# Fitting a helical minibinder to a YCII-related domain

How does a small protein grip a surface where oily and charged side chains lie side by side? That is the problem posed by this site on a bacterial YCII-related domain-containing protein. Methionine, tryptophan, isoleucine and proline offer nonpolar surface, while the lysines and glutamates among them need water or a polar partner.

Target sequence: MAKFLLVFKGGDPTPETKVTHMEEWKTWIQGLTNEGKYESGMPFAEEQKKVQGPENHVSSIIDGAGGYMVVNLDSFNEALDIARSAPHQHNGGYTEVYSLMEADSKPQQAFQQPSSQ

Starting binder, a 68-residue design that meets the target with two helices: MSELTIEEQIEEVKRYYRKVEEMLREAEASPDDTPARIFMIVMYKNALRVLERLLRELEELKRREEAQ

Predicted structure:
């Protein structure tokens, strides 16, 4: 089992659909939790900026995020499937999916040695 | 046409606000201390702030229409 980061972008509801959208999120997160797949997540606040370069240039993020989620799944393909089902996908939103490295996750190695290549 | 009147929008926003308040209250009262509960509580609190702002804007627009 591995960890994945989902970053939810776009797909904001209209005022008319806001409650239904939140109910979809609740149902979806509860489903992941019941399957033991949900680890953590949080909606983002509005303050999002990009800091770039040695001069600390601060600029707006063009494609800001609405929130994130960490899930425990068996594969990256499963993470893509989970992302396809996220509620904001229905409103023109999209999801960035990242595999997470763990500090002590070396399940297939019997020993540690530097690469000789 | 698919538009709602300002008064209909105000009543709809008030209905949504009360629904979200109920959802927040239920989540906060839950004895289950799960990470998913925390996510939903924060989402509900943010939604209430947004709906409050929207309601104030709609009520101001209604008053401006009535003054004309």
């Amino acid at each position: 089992m591995a960890k994945f980061l989902l970053v939810f972008k776009g797909g904001d509801p209209t005022p008319e659909t806001k409650v239904t959208h939140m109910e979809e999120w609740k149902t979806w997160i509860q489903g992941l939790t019941n399957e033991g797949k949900y680890e953590s997540g949080m909606p983002f606040a509005e303050e999002q900026k990009k800091v770039q370069g040695p001069e600390n240039h601060v600029s707006s993020i063009i494609d800001g995020a609405g929130g994130y989620m960490v899930v425990n799944l068996d594969s990256f393909n499963e993470a893509l499937d989970i992302a396809r089902s996220a509620p904001h996908q229905h409103n023109g939103g999209y999801t960035e999916v990242y595999s997470l490295m763990e500090a002590d996750s070396k399940p297939q190695q019997a020993f540690q040695q530097p690469s000789s290549q | 046409m698919s538009e709602l009147t300002i008064e209909e929008q105000i009543e709809e926003v008030k209905r949504y606000y009360r629904k979200v308040e109920e959802m927040l209250r239920e989540a906060e009262a839950s004895p289950d201390d799960t990470p998913a509960r925390i996510f939903m509580i924060v989402m509900y609190k943010n939604a209430l702030r947004v709906l409050e702002r929207l309601l104030r804007e709609l009520e101001e627009l209604k008053r401006r229409e009535e003054a004309q």

Every structure, gain, loss and tie described here comes from computation, and none has been measured. Each round makes substitutions in the baseline, the best design so far, and is compared with it.

## The surface around the target's Met22

Round 1. The binder's Val20, in helix 1, rests on the target's Met22, and Val42, in helix 2, lies against the target's Met42 and Pro43. What does trimming both with V20A/V42A do?

Result: A predicted gain, and this becomes the baseline. Ala20 only grazes Met22 and Ala42 keeps Pro43, while the binder's Met23, Phe39 and Ala47 pick up the target's Met22, Trp25 and Lys18, respectively. Smaller side chains may let the helices settle closer, though neither substitution can be credited alone.

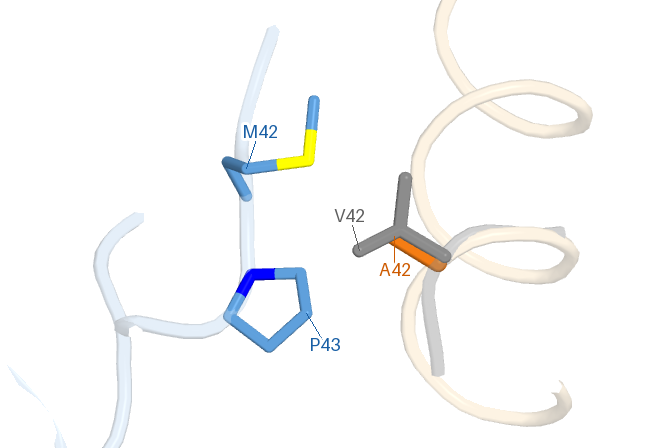
V42A beside the target's Met42 and Pro43, with the old side chain gray, the new one orange and target residues blue. Throughout, dashed lines are the polar contacts of just the one model drawn; only those that persist from model to model count as bonds in the text.

Round 2. In binder helix 2, Tyr44 contacts the target's Met22 and Leu54 its Pro15. Can charged residues, Y44R/L54E, take their places?

Result: The variant is far inferior by the score, and no reliable bound arrangement emerges. Swapping two nonpolar contacts for charges may be the cause, but their shares cannot be separated.

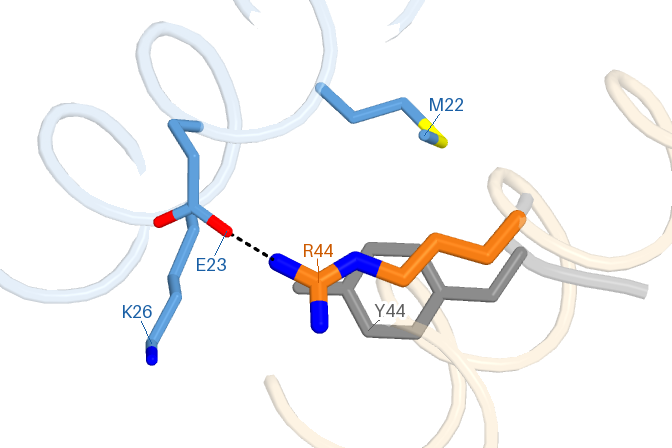
Y44R with the target's Met22, Glu23 and Lys26.

Round 3. The binder's Met23, in helix 1, lies across the target's Met22 and Glu23, with Lys26 nearby. How does M23E fare?

Result: It is expected to reduce affinity. The new glutamate forms a salt bridge with Lys26, and the binder's Tyr16 gains a hydrogen bond to the backbone of the target's Glu16. But the glutamate also sits near the target's Glu23, and that repulsion, along with the lost methionine packing, probably outweighs both.

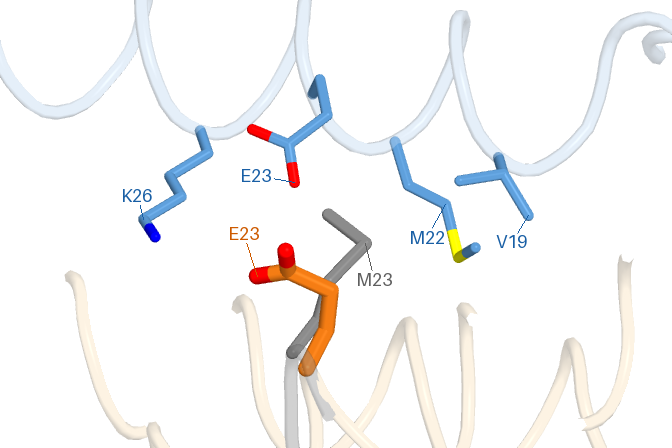
M23E among the target's Val19, Met22, Glu23 and Lys26.

Round 4. Y44F removes only the hydroxyl from the binder ring that touches the target's Met22. Does it matter?

Result: The variant comes out behind in the prediction. Phe44 still touches Met22, so the contacts do not explain the loss.

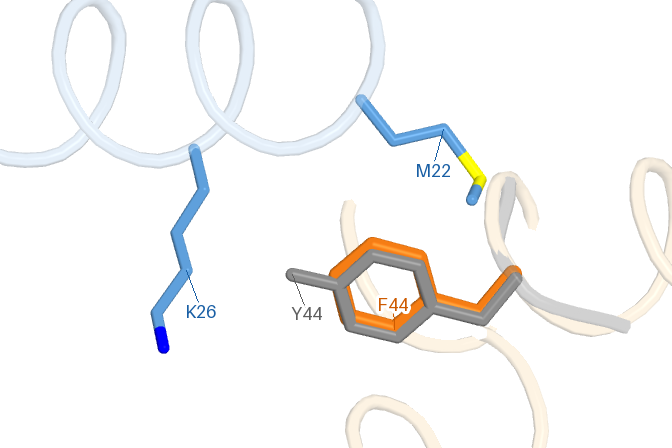
Y44F near the target's Met22 and Lys26.

## The target's Lys18, Trp25 and their helical neighbors

Round 5. The binder's Leu51, in helix 2, leans on the target's Lys18. What happens with an acid there, L51D?

Result: Predicted binding is improved, and L51D joins the baseline. Asp51 forms a salt bridge with Lys18, while the binder's Ala47 releases that lysine and Leu54 leaves the target's Pro15. Leucine could complement only the lysine's carbon chain; pairing with its charge seems to be worth more.

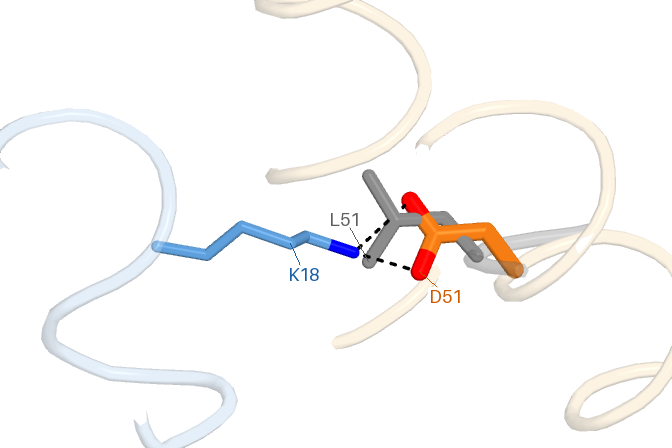
L51D next to the target's Lys18.

Round 6. The binder's Met43, in helix 2, nestles against the target's Met22 and Trp25. How does an aromatic ring, M43F, compare?

Result: A predicted loss. Phe43 keeps both partners. Elsewhere the binder's Lys19 pairs with the target's Glu23 and Ala20 gains Met22, while Ala47 loses it. A rigid ring may fit this spot less well than a flexible chain.

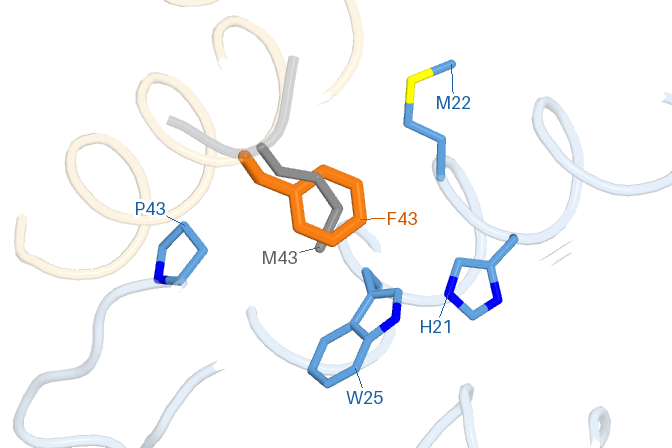
M43F with the target's His21, Met22, Trp25 and Pro43.

Round 7. The binder's Tyr16, in helix 1, covers the target's Pro15 and Glu16. What follows from Y16D?

Result: It is inferior by the score. Asp16 touches the target's Val19 instead. Placing a negative charge near that valine and the acidic Glu16 is a plausible cost.

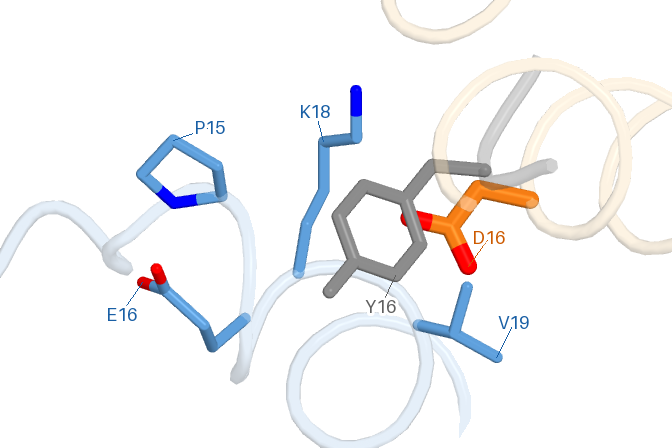
Y16D with the target's Pro15, Glu16, Lys18 and Val19.

Round 8. M23F keeps the binder's position 23 nonpolar where it meets the target's Met22 and Glu23. What does the extra bulk do?

Result: Predicted binding is sharply reduced. Phe23 keeps both partners and adds the target's Val19, but the binder's Ala47 loses Met22. Touching more residues need not mean fitting better. With glutamate also behind, this position appears to suit a slender, uncharged chain.

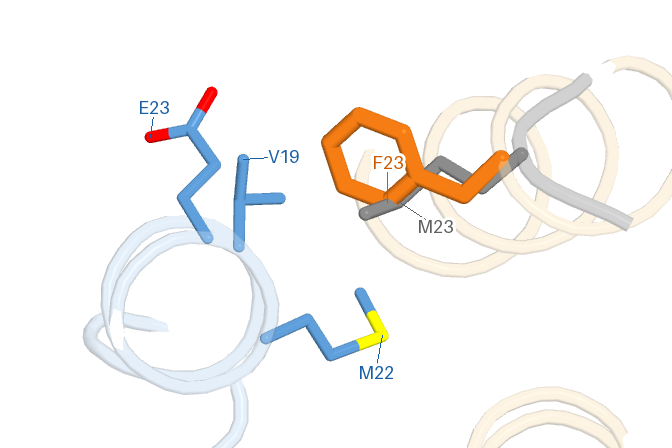
M23F against the target's Val19, Met22 and Glu23.

## The rim and the patch around the target's Ile29

Round 9. Neither the binder's loop residue Thr34 nor, in this baseline, Leu54 holds a lasting contact with the target. Does T34S/L54R register?

Result: It comes out behind in the prediction. Neither new residue engages the target, and the binder's Ala47 slips off the target's Met22. Direct contacts at the substituted positions offer no explanation.

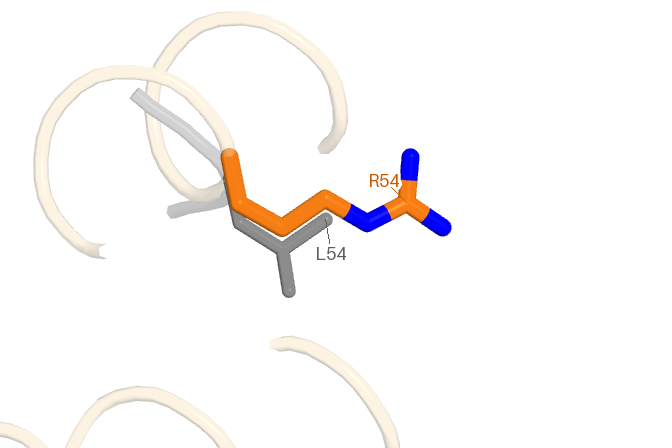
L54R, with no target residue close enough to be drawn.

Round 10. The binder's Pro35, in helix 2, sits on the target's Tyr38, and Tyr44 on its Met22. What about P35S/Y44R?

Result: A large predicted loss, with no dependable placement of the binder. Y44R is shared with round 2, which casts suspicion on arginine beside Met22 and near the target's positive Lys26. It is never tested alone, however.

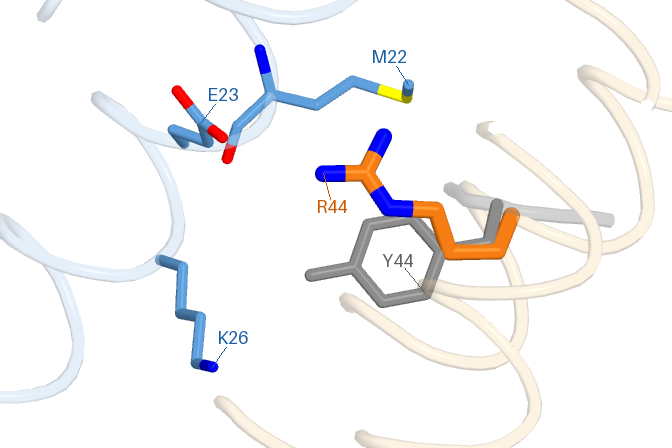
Y44R, with the variant laid onto the earlier design's pose, near the target's Met22, Glu23 and Lys26.

Round 11. The binder's Phe39, in helix 2, spans the target's Trp25, Ile29, Gly41, Met42 and Pro43, while Tyr16 covers its Pro15 and Glu16. How does Y16E/F39L do?

Result: It is expected to reduce affinity greatly, and the bound position becomes uncertain. An acid near the target's Glu16 or the loss of Phe39's broad ring could each contribute.

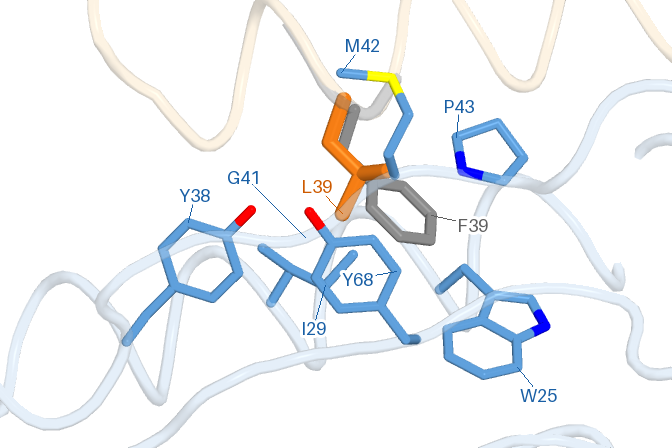
F39L amid the target's Trp25, Ile29, Tyr38, Gly41, Met42, Pro43 and Tyr68.

Round 12. The binder's Glu8, in helix 1, has no regular partner on the target, and Ala36, in helix 2, touches the target's Tyr38. What is the effect of E8Q/A36G?

Result: Predicted binding is essentially unchanged, and the baseline stays. Gln8 remains unengaged, and Gly36 just brushes the target's Ile29 and Tyr38. The alanine's methyl group seems to contribute little.

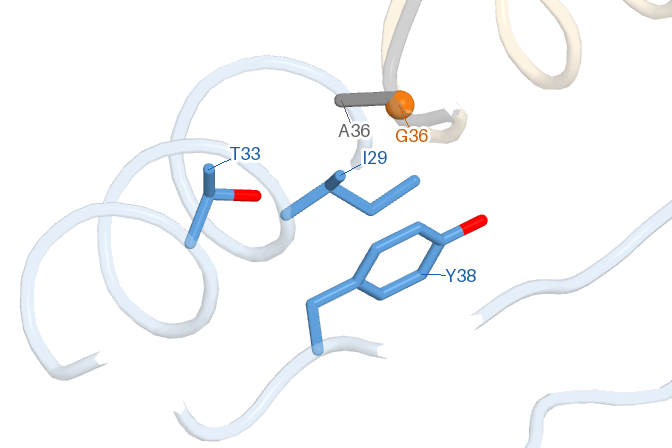
A36G near the target's Ile29, Thr33 and Tyr38.

Round 13. Can valine, through F39V alone, stand in for the binder ring that reaches from the target's Trp25 to its Pro43?

Result: The variant is inferior by the score. Val39 retains only Ile29. Other contacts shift too: the binder's Met23, Ala36 and Met40 lose the target's Met22, Tyr38 and Trp25, respectively, and its Glu12 nears the target's like-charged Glu16. The ring likely both fills this patch and positions its neighbors.

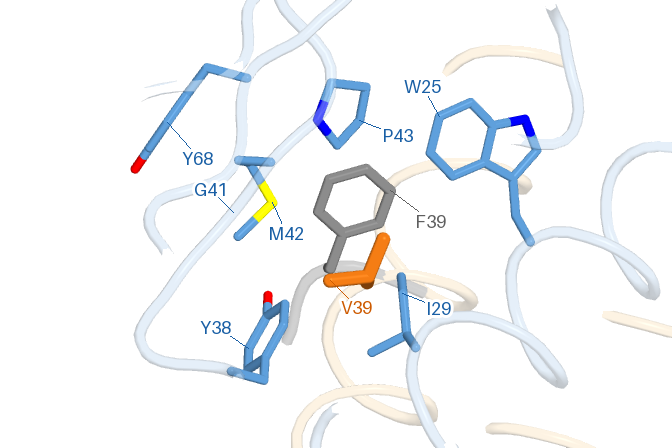
F39V amid the target's Trp25, Ile29, Tyr38, Gly41, Met42, Pro43 and Tyr68.

Round 14. A36G/E66D removes the binder methyl beside the target's Tyr38 and shortens Glu66, a helix 2 residue with no stable target contact. What changes?

Result: The prediction is about level, so neither substitution is kept. Gly36 again skims the target's Ile29 and Tyr38, and Asp66 finds no partner, supporting the reading of round 12.

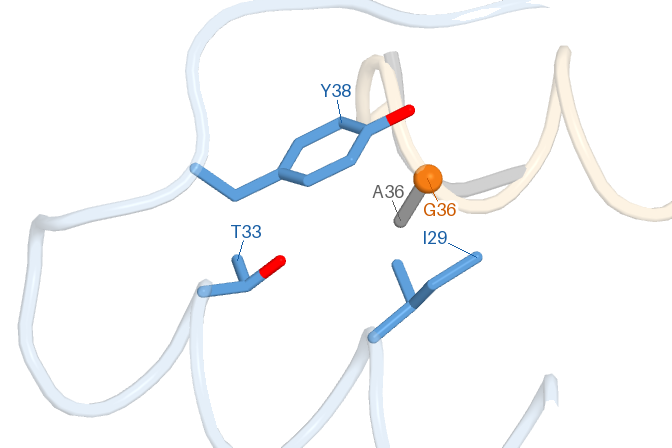
A36G, here from the A36G/E66D variant, beside the target's Ile29, Thr33 and Tyr38.

## The helix contacts at the target's Pro15 and Tyr38

Round 15. Y16A cuts the binder ring over the target's Pro15 and Glu16 down to a methyl group. Which way does the prediction move?

Result: The substitution is expected to enhance affinity and enters the baseline. Ala16 touches the target's Lys18. The binder's Gln9 and Glu12 now reach Pro15 and its Leu4 reaches Glu16, although Tyr44 and Ala47 lose the target's Met22. Removing the ring seems to let the binder's N-terminal end approach. Aspartate also removed it, which suggests that charge was the trouble in round 7.

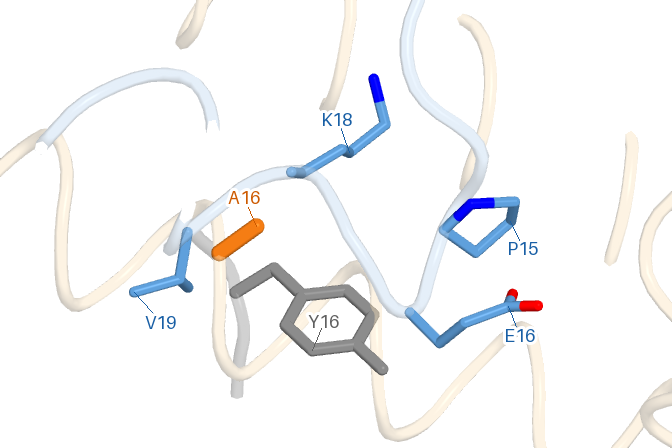
Y16A with the target's Pro15, Glu16, Lys18 and Val19.

Round 16. In this baseline the binder's Val13, in helix 1, presses on the target's Pro15. With the target's Lys18 close by, what does V13E bring?

Result: It comes out far behind in the prediction. Glu13 lies along Lys18 and forms a salt bridge with it, but the binder's Val13 and Gln9 contacts with Pro15 are gone, as is Asp51's packing against the lysine. The new acid probably gives up a useful nonpolar contact to compete for a charge that already has a partner.

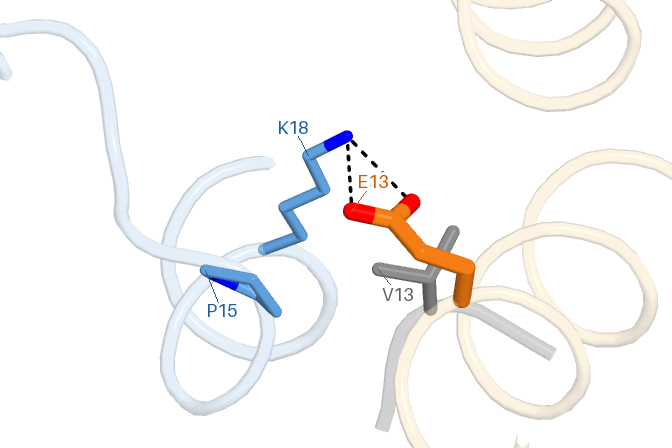
V13E between the target's Pro15 and Lys18.

Round 17. V13A/R15A shortens both the binder valine on the target's Pro15 and Arg15, which lightly touches the target's Glu16 and Val19. How does this trimming fare?

Result: Predicted binding is much reduced. Neither alanine holds on to the target. The binder's Leu4, Gln9 and Lys19 lose the target's Glu16, Pro15 and Met22, respectively, and its Glu12 lies near the like-charged Glu16. Losing the valine's packing would fit round 16, but the missing positive charge may matter too.

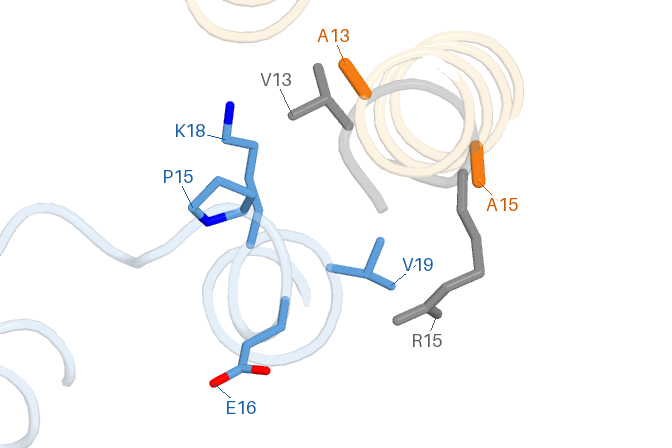
V13A/R15A with the target's Pro15, Glu16, Lys18 and Val19.

Round 18. A36I puts a larger, branched side chain where the binder's Ala36 meets the target's Tyr38. What does it do?

Result: A predicted loss. Ile36 contacts the target's Ile29 and Gln30 instead. The binder's Tyr44 and Ala47 regain the target's Met22, but Gln9 and Glu12 lose Pro15, and Ala16 loses Lys18. Since glycine is tolerated here, added bulk may tilt the binder and undo the contacts won in round 15.

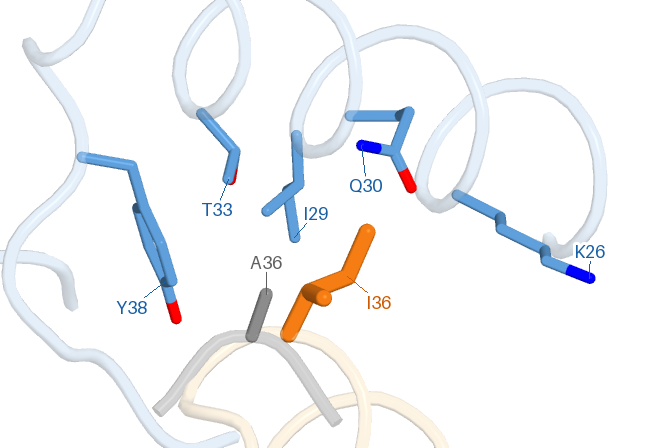
A36I among the target's Lys26, Ile29, Gln30, Thr33 and Tyr38.

## What this target wants from a binder

The best design is the round 15 baseline, carrying Y16A/V20A/V42A/L51D. It is far superior to the start by the score, and its interface is predicted with confidence.

Final sequence: MSELTIEEQIEEVKRAYRKAEEMLREAEASPDDTPARIFMIAMYKNALRVDERLLRELEELKRREEAQ

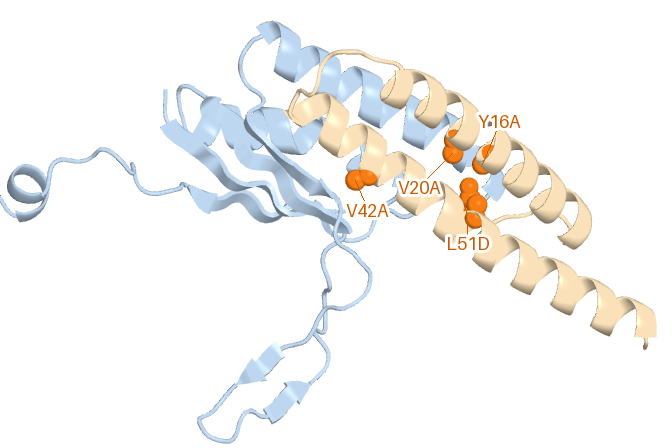
The final complex, with the target pale blue, the binder pale orange and the side chains that differ from the start shown as orange spheres.

The predictions favor a nonpolar center: a broad ring at binder position 39 over the target's Trp25, Ile29 and Gly41 to Pro43, and flexible methionines at binder positions 23 and 43 around the target's Met22. Binder Val13 suits the target's Pro15, and tyrosine is preferred to phenylalanine at binder position 44, for unclear reasons. Small side chains are favored at binder positions 16 and 36, and at 20 and 42 as a pair.

Around that center, the predictions favor an aspartate at binder position 51 facing the target's Lys18. The final model also pairs the binder's Lys19 with the target's Glu23, and its Arg49 and Arg53 with the target's Glu46, though no round tests those residues.

They disfavor acids at binder positions 13, 16 and 23, added bulk at 23, 36 and 43, shrinking Phe39, and probably arginine at 44. A new salt bridge appears to help where it completes an unpaired charge, but not where it costs important packing or brings like charges together.